# Nanobody substitutions at the surface of a META domain protein

The target was a META domain-containing protein from Cytophagales, and the sequence used may represent a single domain of it. The binding site lay across several β-strands and their adjoining loops.

Target sequence: MLQPIGCKANSTFEGTWKLNAYQNLSDGTLQPDPDPDGHGVVLSFAEDGKSVSFKGHTVANAVSGSFIKDGSCNLANSVFGGTKVGEPTQWSNKVWSAMNSVVSYGQNEESLFIYFNDRTEVMIFSKVK

Starting nanobody (VHH) sequence: EVQLVESGGGLVQAGGSLRLSCAASGFTSTIEIMTWYRQAPGKEREWVAAIFIDGNTFYADSVKGRFTISRDNSKNTVYLQMNSLKPEDTAVYYCNVLTVSARSGVREYWGQGTQVTVSS

Structure prediction before any mutation:
């Protein structure tokens, strides 16, 4: 199996996505949002060809960024930045390093997985309706 | 009512093979991630392998090259093909399911386990 289902031609980031958890893919450690009813980490993505731009918020900050889709669900040239208020939790703070080390993605209709840190970890997003 | 039912465990000689199955039923939400864990007596539960709904698979270093996780989408069933078994693979193997949504967050479900015993 050379490509995940999410890498087919109908794979798209478009929409608004809430970060639910991180997972370590070497030992399975799960780090869910400690305040799932709270403000959270929410990103809205827009695609233009290979370019993906996004904006949204962490728990404490307004953020924006971009990356390039590089075939076979790879991601390159990530840029991530925002306002500089301290994040109230380590969970919310982690998204800053995670988004600056993205390498690939996968998805279905309601889930987006963004793999980071040499594909050893994953951000697990759900679509916001 | 949601249920996870493991099967396929048993006694096998070192070097042998077993295929575990976990059938998920009663779920009304999409199952995002199906995972096998294992626990030997007196030890902490260990993550073994996961299959994500996007088709990606991940393995603990101790089982890479020997174990293969797969899923039958039509049956909501995950499999673990275990080859080249070693005595240190002896454990109760547990099926785990994650569902994820913006409203409900992460929900985790566990099966009752199936025993795997590898004799030397």

Every structure and effect described here came from a prediction model, and nothing was measured in the laboratory. Residues are numbered sequentially along each chain, not by an antibody convention. Each mutant was compared with its parent, the best design up to that point.

In the starting complex, the nanobody's CDR2 loop covered target residues Leu25, Phe113 and Tyr115, with CDR1 alongside at Ser111. CDR3 reached target Asn20, Leu30, Ile124 and Val128, while Trp47 of the nanobody framework lay against the target segment from Leu25 to Gly28.

## CDR1 and CDR2 around target Ser111 and Phe113

The CDR1 substitution E32L was predicted to be deleterious and was not kept. Nanobody Glu32 had formed a hydrogen bond with target Ser111 and rested against Phe113. The mutant could not be placed reliably on the target, so its contacts were unknown. A leucine side chain cannot form a hydrogen bond, which may explain the decline.

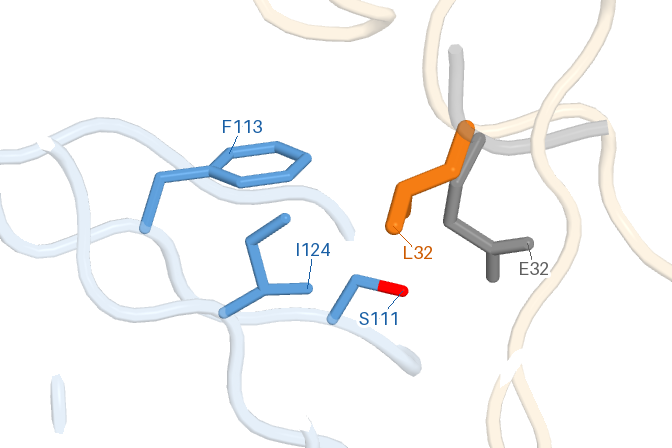
E32L near target Ser111, Phe113 and Ile124, with the old side chain in gray, the new one in orange and target residues in blue. Only one of the repeated predictions is pictured each time, with dashes for its possible hydrogen bonds; the text follows the consensus of the predictions, so the two can differ.

With E32D, predicted binding was greatly improved, and this mutant became the parent. Asp32 retained the hydrogen bond to target Ser111 but no longer lay against Phe113, and nanobody Ala102 lost contact with target Lys18. Aspartate is one methylene shorter than glutamate and may hold its carboxylate in place more easily, although the contacts did not explain the size of the gain.

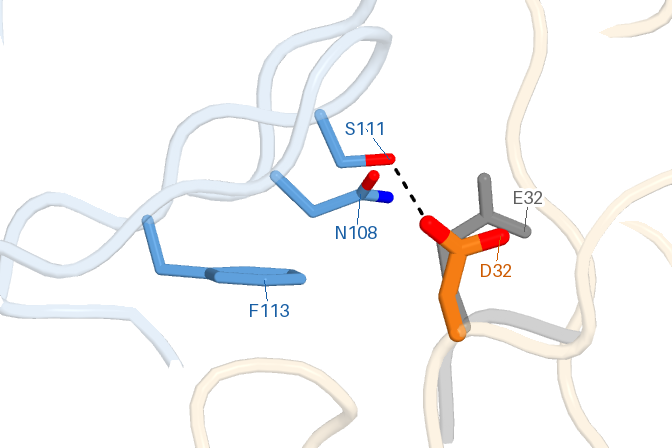
E32D beside target Asn108, Ser111 and Phe113.

The CDR2 mutant F52V/I53V/D54E was predicted to be about neutral, so the parent was retained. Val52 touched target Phe113 but lacked the contacts of Phe52 with Leu25 and Val122. Val53, like isoleucine, met target Asn108 and Phe113. Glu54 preserved the hydrogen bond to target Tyr115 but lost the backbone pairing with Gly6. Nanobody Asp32 and Val106 gained contacts with target Phe113 and Pro32, respectively, perhaps offsetting these losses.

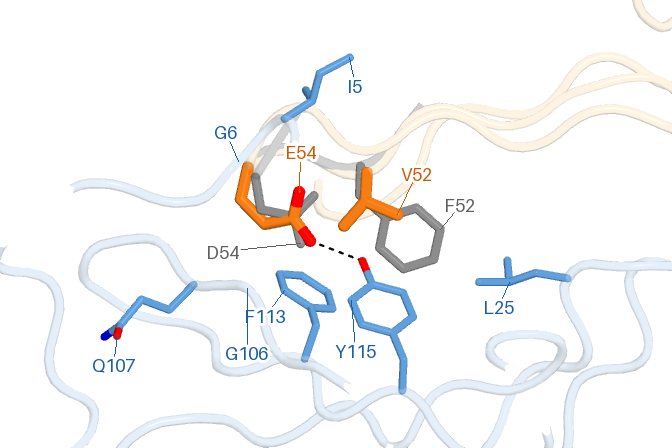
D54E and F52V among target Gly6, Leu25, Gln107, Phe113 and Tyr115.

## The target's C-terminal edge and the Ser111–Arg119 stretch

A102E, in CDR3, was expected to reduce affinity and was set aside. Glu102 kept the hydrogen bond from its backbone to target Ser126, and added contact with Val128 and a hydrogen bond to the Lys129 backbone. Elsewhere, nanobody Asp32 and Phe52 gained contacts with target aromatic rings, while Val100 parted from target Asn20. The added contacts brought no predicted benefit in this parent, for reasons that were unclear.

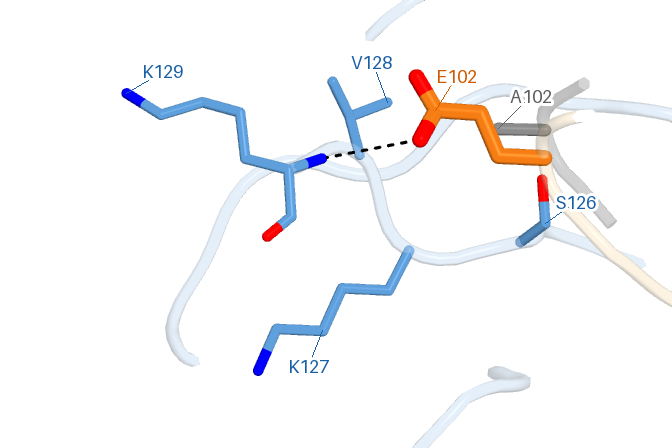
A102E next to target Ser126, Lys127, Val128 and Lys129.

The D32N mutant ranked lower than the parent. Asn32 formed a hydrogen bond with target Ser111 just as aspartate had, so the contacts did not distinguish them. Because the side chains are almost equal in size, the result suggested that this CDR1 position preferred a charged carboxylate, generally the stronger hydrogen-bond acceptor, to a neutral amide. Asp32 stayed.

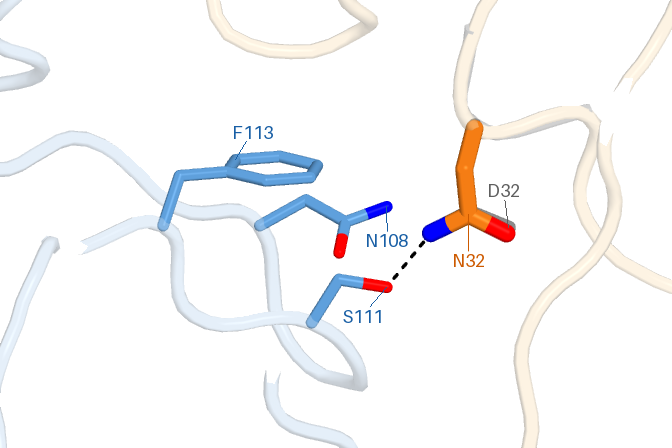
D32N with target Asn108, Ser111 and Phe113.

F58L made the nanobody much less likely to bind, by the model, and was discarded. In the parent, Phe58 of CDR2 lay against target Leu25, Tyr115 and Arg119, whereas the mutant had no dependable binding orientation. A flat aromatic ring suits such aliphatic, aromatic and guanidinium neighbours, and the smaller, branched leucine probably could not span them.

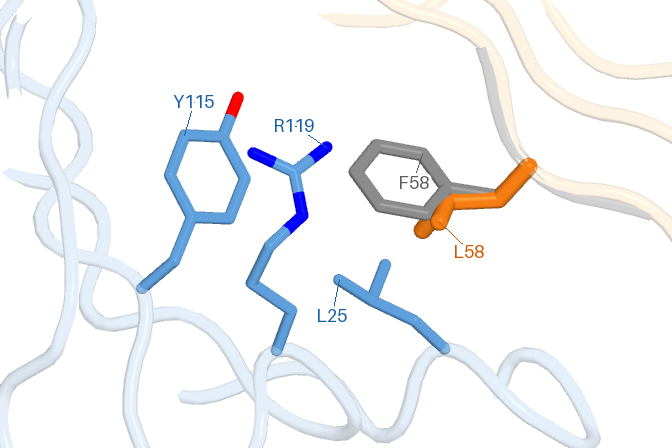
F58L overlaid on the parent's pose, with target Leu25, Tyr115 and Arg119.

Predicted binding was reduced by A102K, which was not carried forward. Lys102 lay against target Lys127 and lacked the backbone hydrogen bond that alanine had made to Ser126. The shifts elsewhere matched those of A102E, including separation of nanobody Val100 from target Asn20. Since both charges ranked lower, this parent's CDR3 may have been sensitive to side-chain length more than to the sign of the charge.

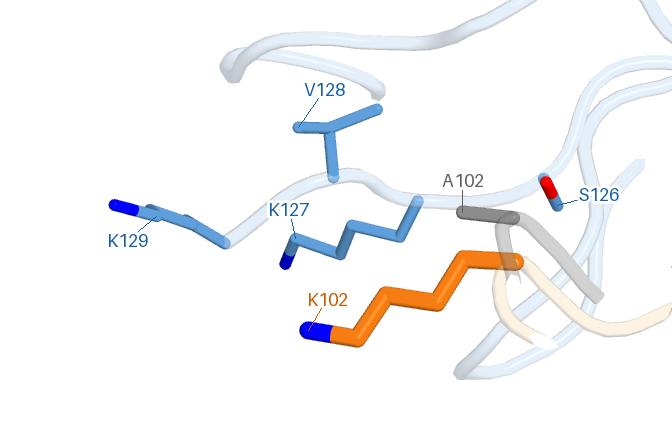
A102K alongside the target segment from Ser126 to Lys129.

The combination I53Y/D54E/F58L ranked far lower, and the parent stood. The replaced CDR2 residues had covered much of the site, including target Asn108, Phe113, Tyr115 and Arg119, and no trustworthy complex emerged for the mutant. F58L had been strongly deleterious alone and might have been sufficient here, but the effects of its two companions could not be separated.

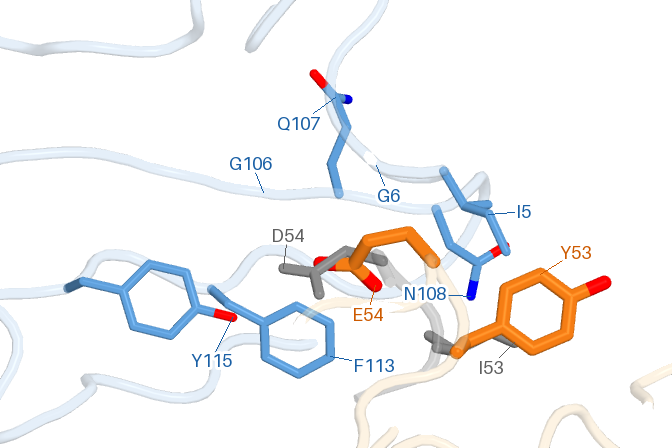
D54E and I53Y superimposed on the parent's pose, near target Gly6, Asn108, Phe113 and Tyr115.

## CDR3 at target Asn20 and CDR2 at target Tyr115

V106L was expected to enhance affinity, and E32D/V106L became the parent. In CDR3, Leu106 maintained valine's contacts with target Asn20 and Leu30, and its backbone gained a hydrogen bond to Asn20. Nanobody Val100 shifted from target Asn20 to Ser111, and Ala102 lost its bond to target Ser126. Leucine is longer than valine and unbranched at the β-carbon, which may have let the loop settle differently while preserving hydrophobic contact.

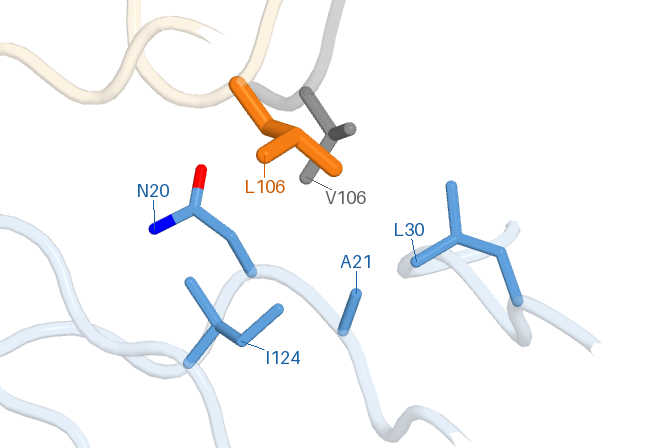
V106L among target Asn20, Ala21, Leu30 and Ile124.

F52I/T99S/A102E was predicted to be strongly deleterious and was dropped. Ile52 touched target Phe113 and Tyr115 but lacked phenylalanine's reach to Leu25 and Val122. Neither threonine nor serine at CDR3 position 99 engaged the target consistently. Glu102 lay against target Lys127, without the backbone hydrogen bond that Ala102 made to Glu110 in this parent. Nanobody Asp54 and Leu106 also lost contact with target Gly106 and Leu30, respectively. Poorer packing in both loops was a plausible cause, but no single substitution could be blamed.

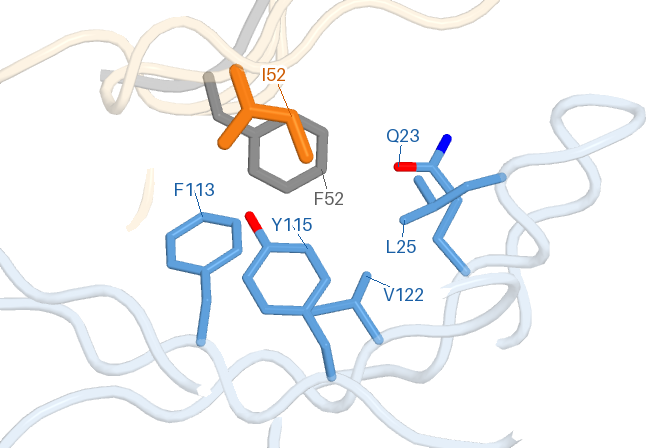
F52I with target Gln23, Leu25, Phe113, Tyr115 and Val122.

For I53Y/N56W/A102Y, predicted binding was reduced, leaving the parent in place. Tyr53 kept contact with target Asn108 but not Phe113. Trp56 lay against target Pro4, Tyr115 and Arg119, giving up asparagine's hydrogen bonds to Tyr115, Arg119 and the Ile5 backbone. Tyr102 exchanged the bond to target Glu110 for contact with Lys127 and Val128, and nanobody Leu106 separated from target Asn20. The added aromatic bulk, together with new CDR1 contacts at target Asn108, apparently did not compensate for the lost polar interactions.

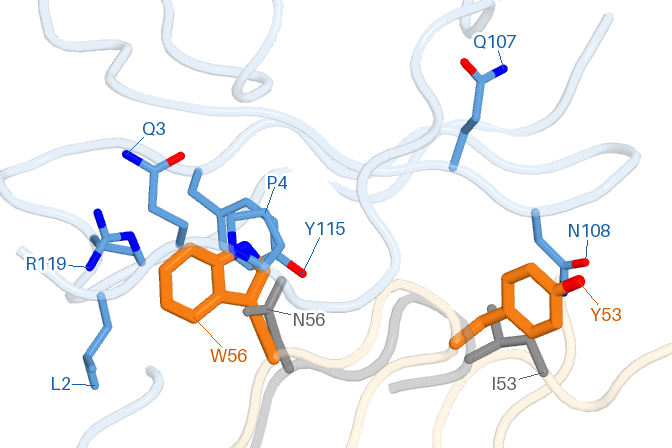
N56W and I53Y near target Pro4, Asn108, Tyr115 and Arg119.

I53M/D54S/G105I ranked far below the parent and was not adopted. Met53 met target Asn108 but lost Phe113. Ser54 touched target Gly106, Gln107 and Phe113, but had neither aspartate's hydrogen bond to Tyr115 nor its backbone pairing with Gly6. In CDR3, Ile105 found no lasting partner where glycine had grazed the surface, and Leu106 again left target Asn20. The missing hydrogen bonds probably contributed, although the substitutions were not tested separately.

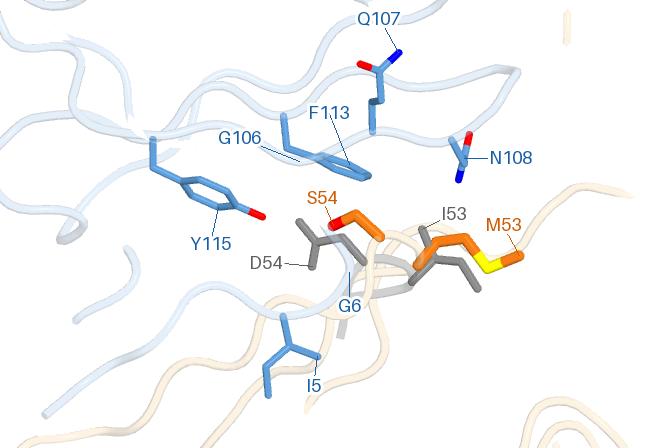
D54S and I53M beside target Gly6, Gln107, Asn108, Phe113 and Tyr115.

By the model, the G105S mutant was less likely to bind, so glycine was retained. Gly105 had only brushed target Asn20 and Ser126, and serine made similarly faint contact with Asn20. Its neighbour Leu106, however, lost both packing and hydrogen bonding to target Asn20, while nanobody Asp54, Val100 and Ala102 gained contacts. Glycine may have permitted a backbone conformation that was harder to adopt with a side chain present.

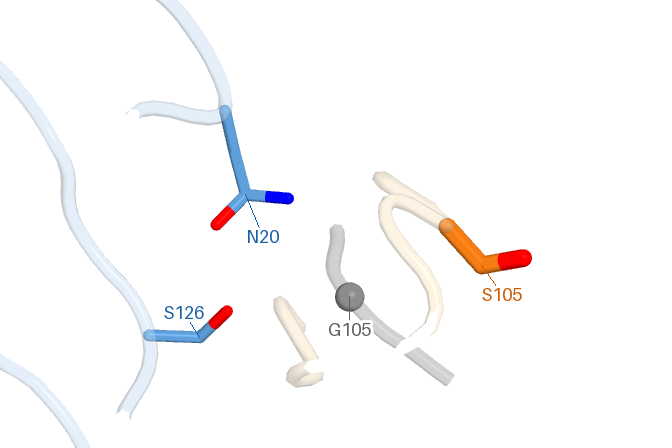
G105S with target Asn20 and Ser126.

F58W was expected to reduce affinity and was not kept. Trp58 lay against target Leu25 and Tyr115, as phenylalanine did in this parent, so the contacts offered no explanation. Together with F58L, the result suggested a site better fitted to a phenyl ring than to either a smaller aliphatic group or a larger indole.

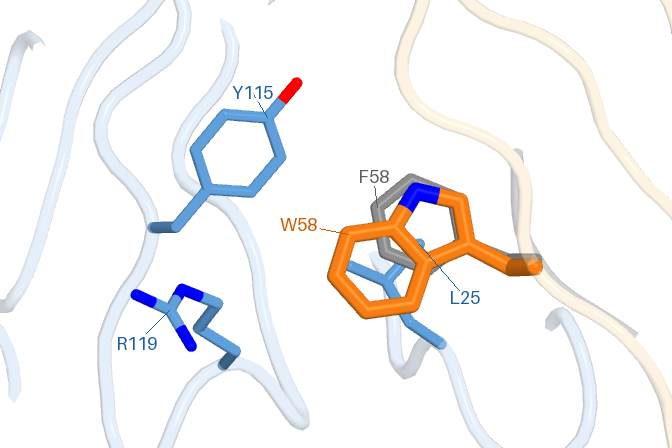
F58W next to target Leu25, Tyr115 and Arg119.

## The interface rim and the patch at target Leu25

S101I sharply reduced predicted binding, and the parent was unchanged. Ser101 in CDR3 had made only glancing contact with target Glu110 and Ser126, and isoleucine made none that persisted. Nanobody Leu106 also lost its hydrogen bond and packing with target Asn20. A bulky, β-branched residue in place of a small polar one may therefore have acted through the shape of the loop.

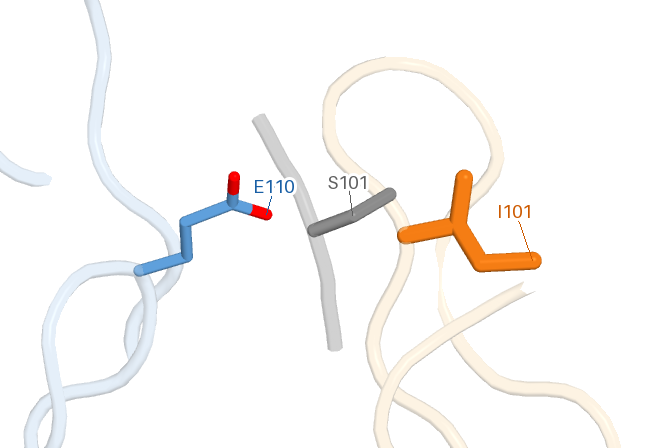
S101I near target Glu110.

With T30D, predicted binding was essentially unchanged, and the substitution was not carried forward. Thr30 in CDR1 had scarcely reached target Asn108, whereas Asp30 rested against it and formed a hydrogen bond. At the rim, such a bond may do little more than replace one made with water.

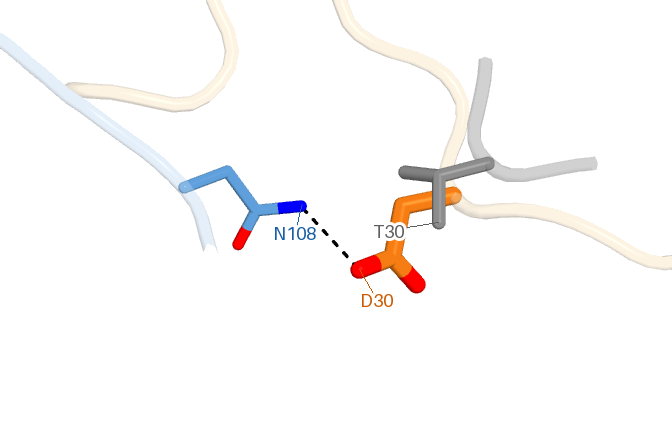
T30D beside target Asn108.

F52I/T57I/A102E was predicted to be beneficial and replaced the parent. Ile52 kept target Leu25 and Phe113 and exchanged Val122 for Tyr115. Ile57, also in CDR2, lightly touched target Ile5, where threonine had made no stable contact. Glu102 traded the bond to target Glu110 for contact with Val128 and a hydrogen bond to the Lys129 backbone. Framework Tyr37 gained a hydrogen bond to the target Gly28 backbone, Asp54 reached target Gln107, and Val100 replaced Leu106 in packing against target Asn20.

This mutant shared F52I/A102E and its parent with the much lower-ranked F52I/T99S/A102E. The difference therefore lay in gaining Ile57, keeping Thr99, or both, although neither position made substantial contact with the target.

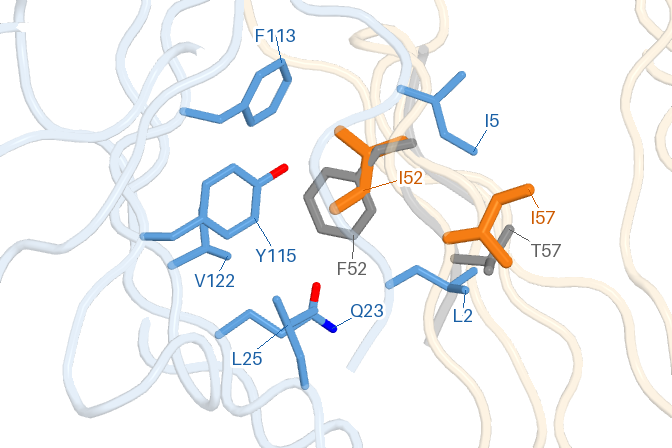
F52I and T57I among target Ile5, Leu25, Phe113, Tyr115 and Val122.

## The interface as a whole

The best design was E32D/F52I/T57I/A102E/V106L. It ranked far higher than the starting nanobody, and its interface was predicted with confidence.

Final sequence: EVQLVESGGGLVQAGGSLRLSCAASGFTSTIDIMTWYRQAPGKEREWVAAIIIDGNIFYADSVKGRFTISRDNSKNTVYLQMNSLKPEDTAVYYCNVLTVSERSGLREYWGQGTQVTVSS

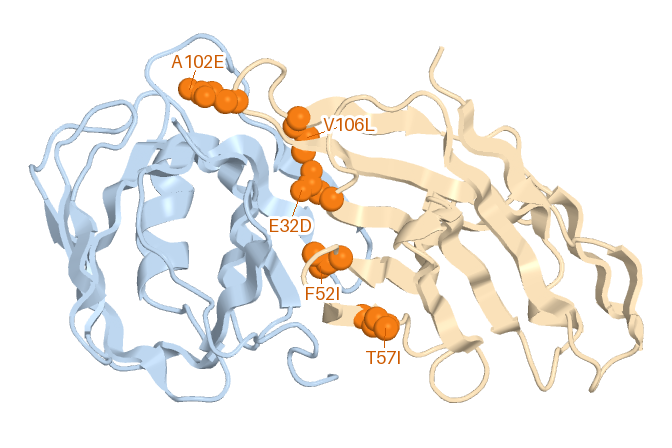
The final complex, with the target in pale blue, the nanobody in pale orange and the E32D/F52I/T57I/A102E/V106L side chains as orange spheres.

The predictions favored a binder that covered target Leu25, Phe113 and Tyr115 with hydrophobic side chains at positions 52, 53 and 58, flanked by framework Trp47. Position 58 preferred phenylalanine to both leucine and tryptophan, whereas 52 and 53 accepted smaller aliphatic residues in some combinations. Around this patch, the model favored short polar groups: Asp32 for target Ser111, an acidic residue at 54 for Tyr115, and Asn56 for Tyr115 and Arg119. The evidence was clearest for Asp32, since 54 and 56 were changed only in combination.

In CDR3, the predictions favored leucine at 106, against target Ala21 and Leu30, and retention of the small Ser101 and Gly105. Glu102 and Ile52 were part of an improvement only together with Ile57 and with Thr99 intact, so they are best treated as a set. The changes to avoid, by the model, were removing the charge at 32, resizing Phe58, sacrificing the CDR2 hydrogen bonds to target Tyr115, and enlarging positions 101 or 105. Additional contacts at the rim did not by themselves signal higher predicted affinity.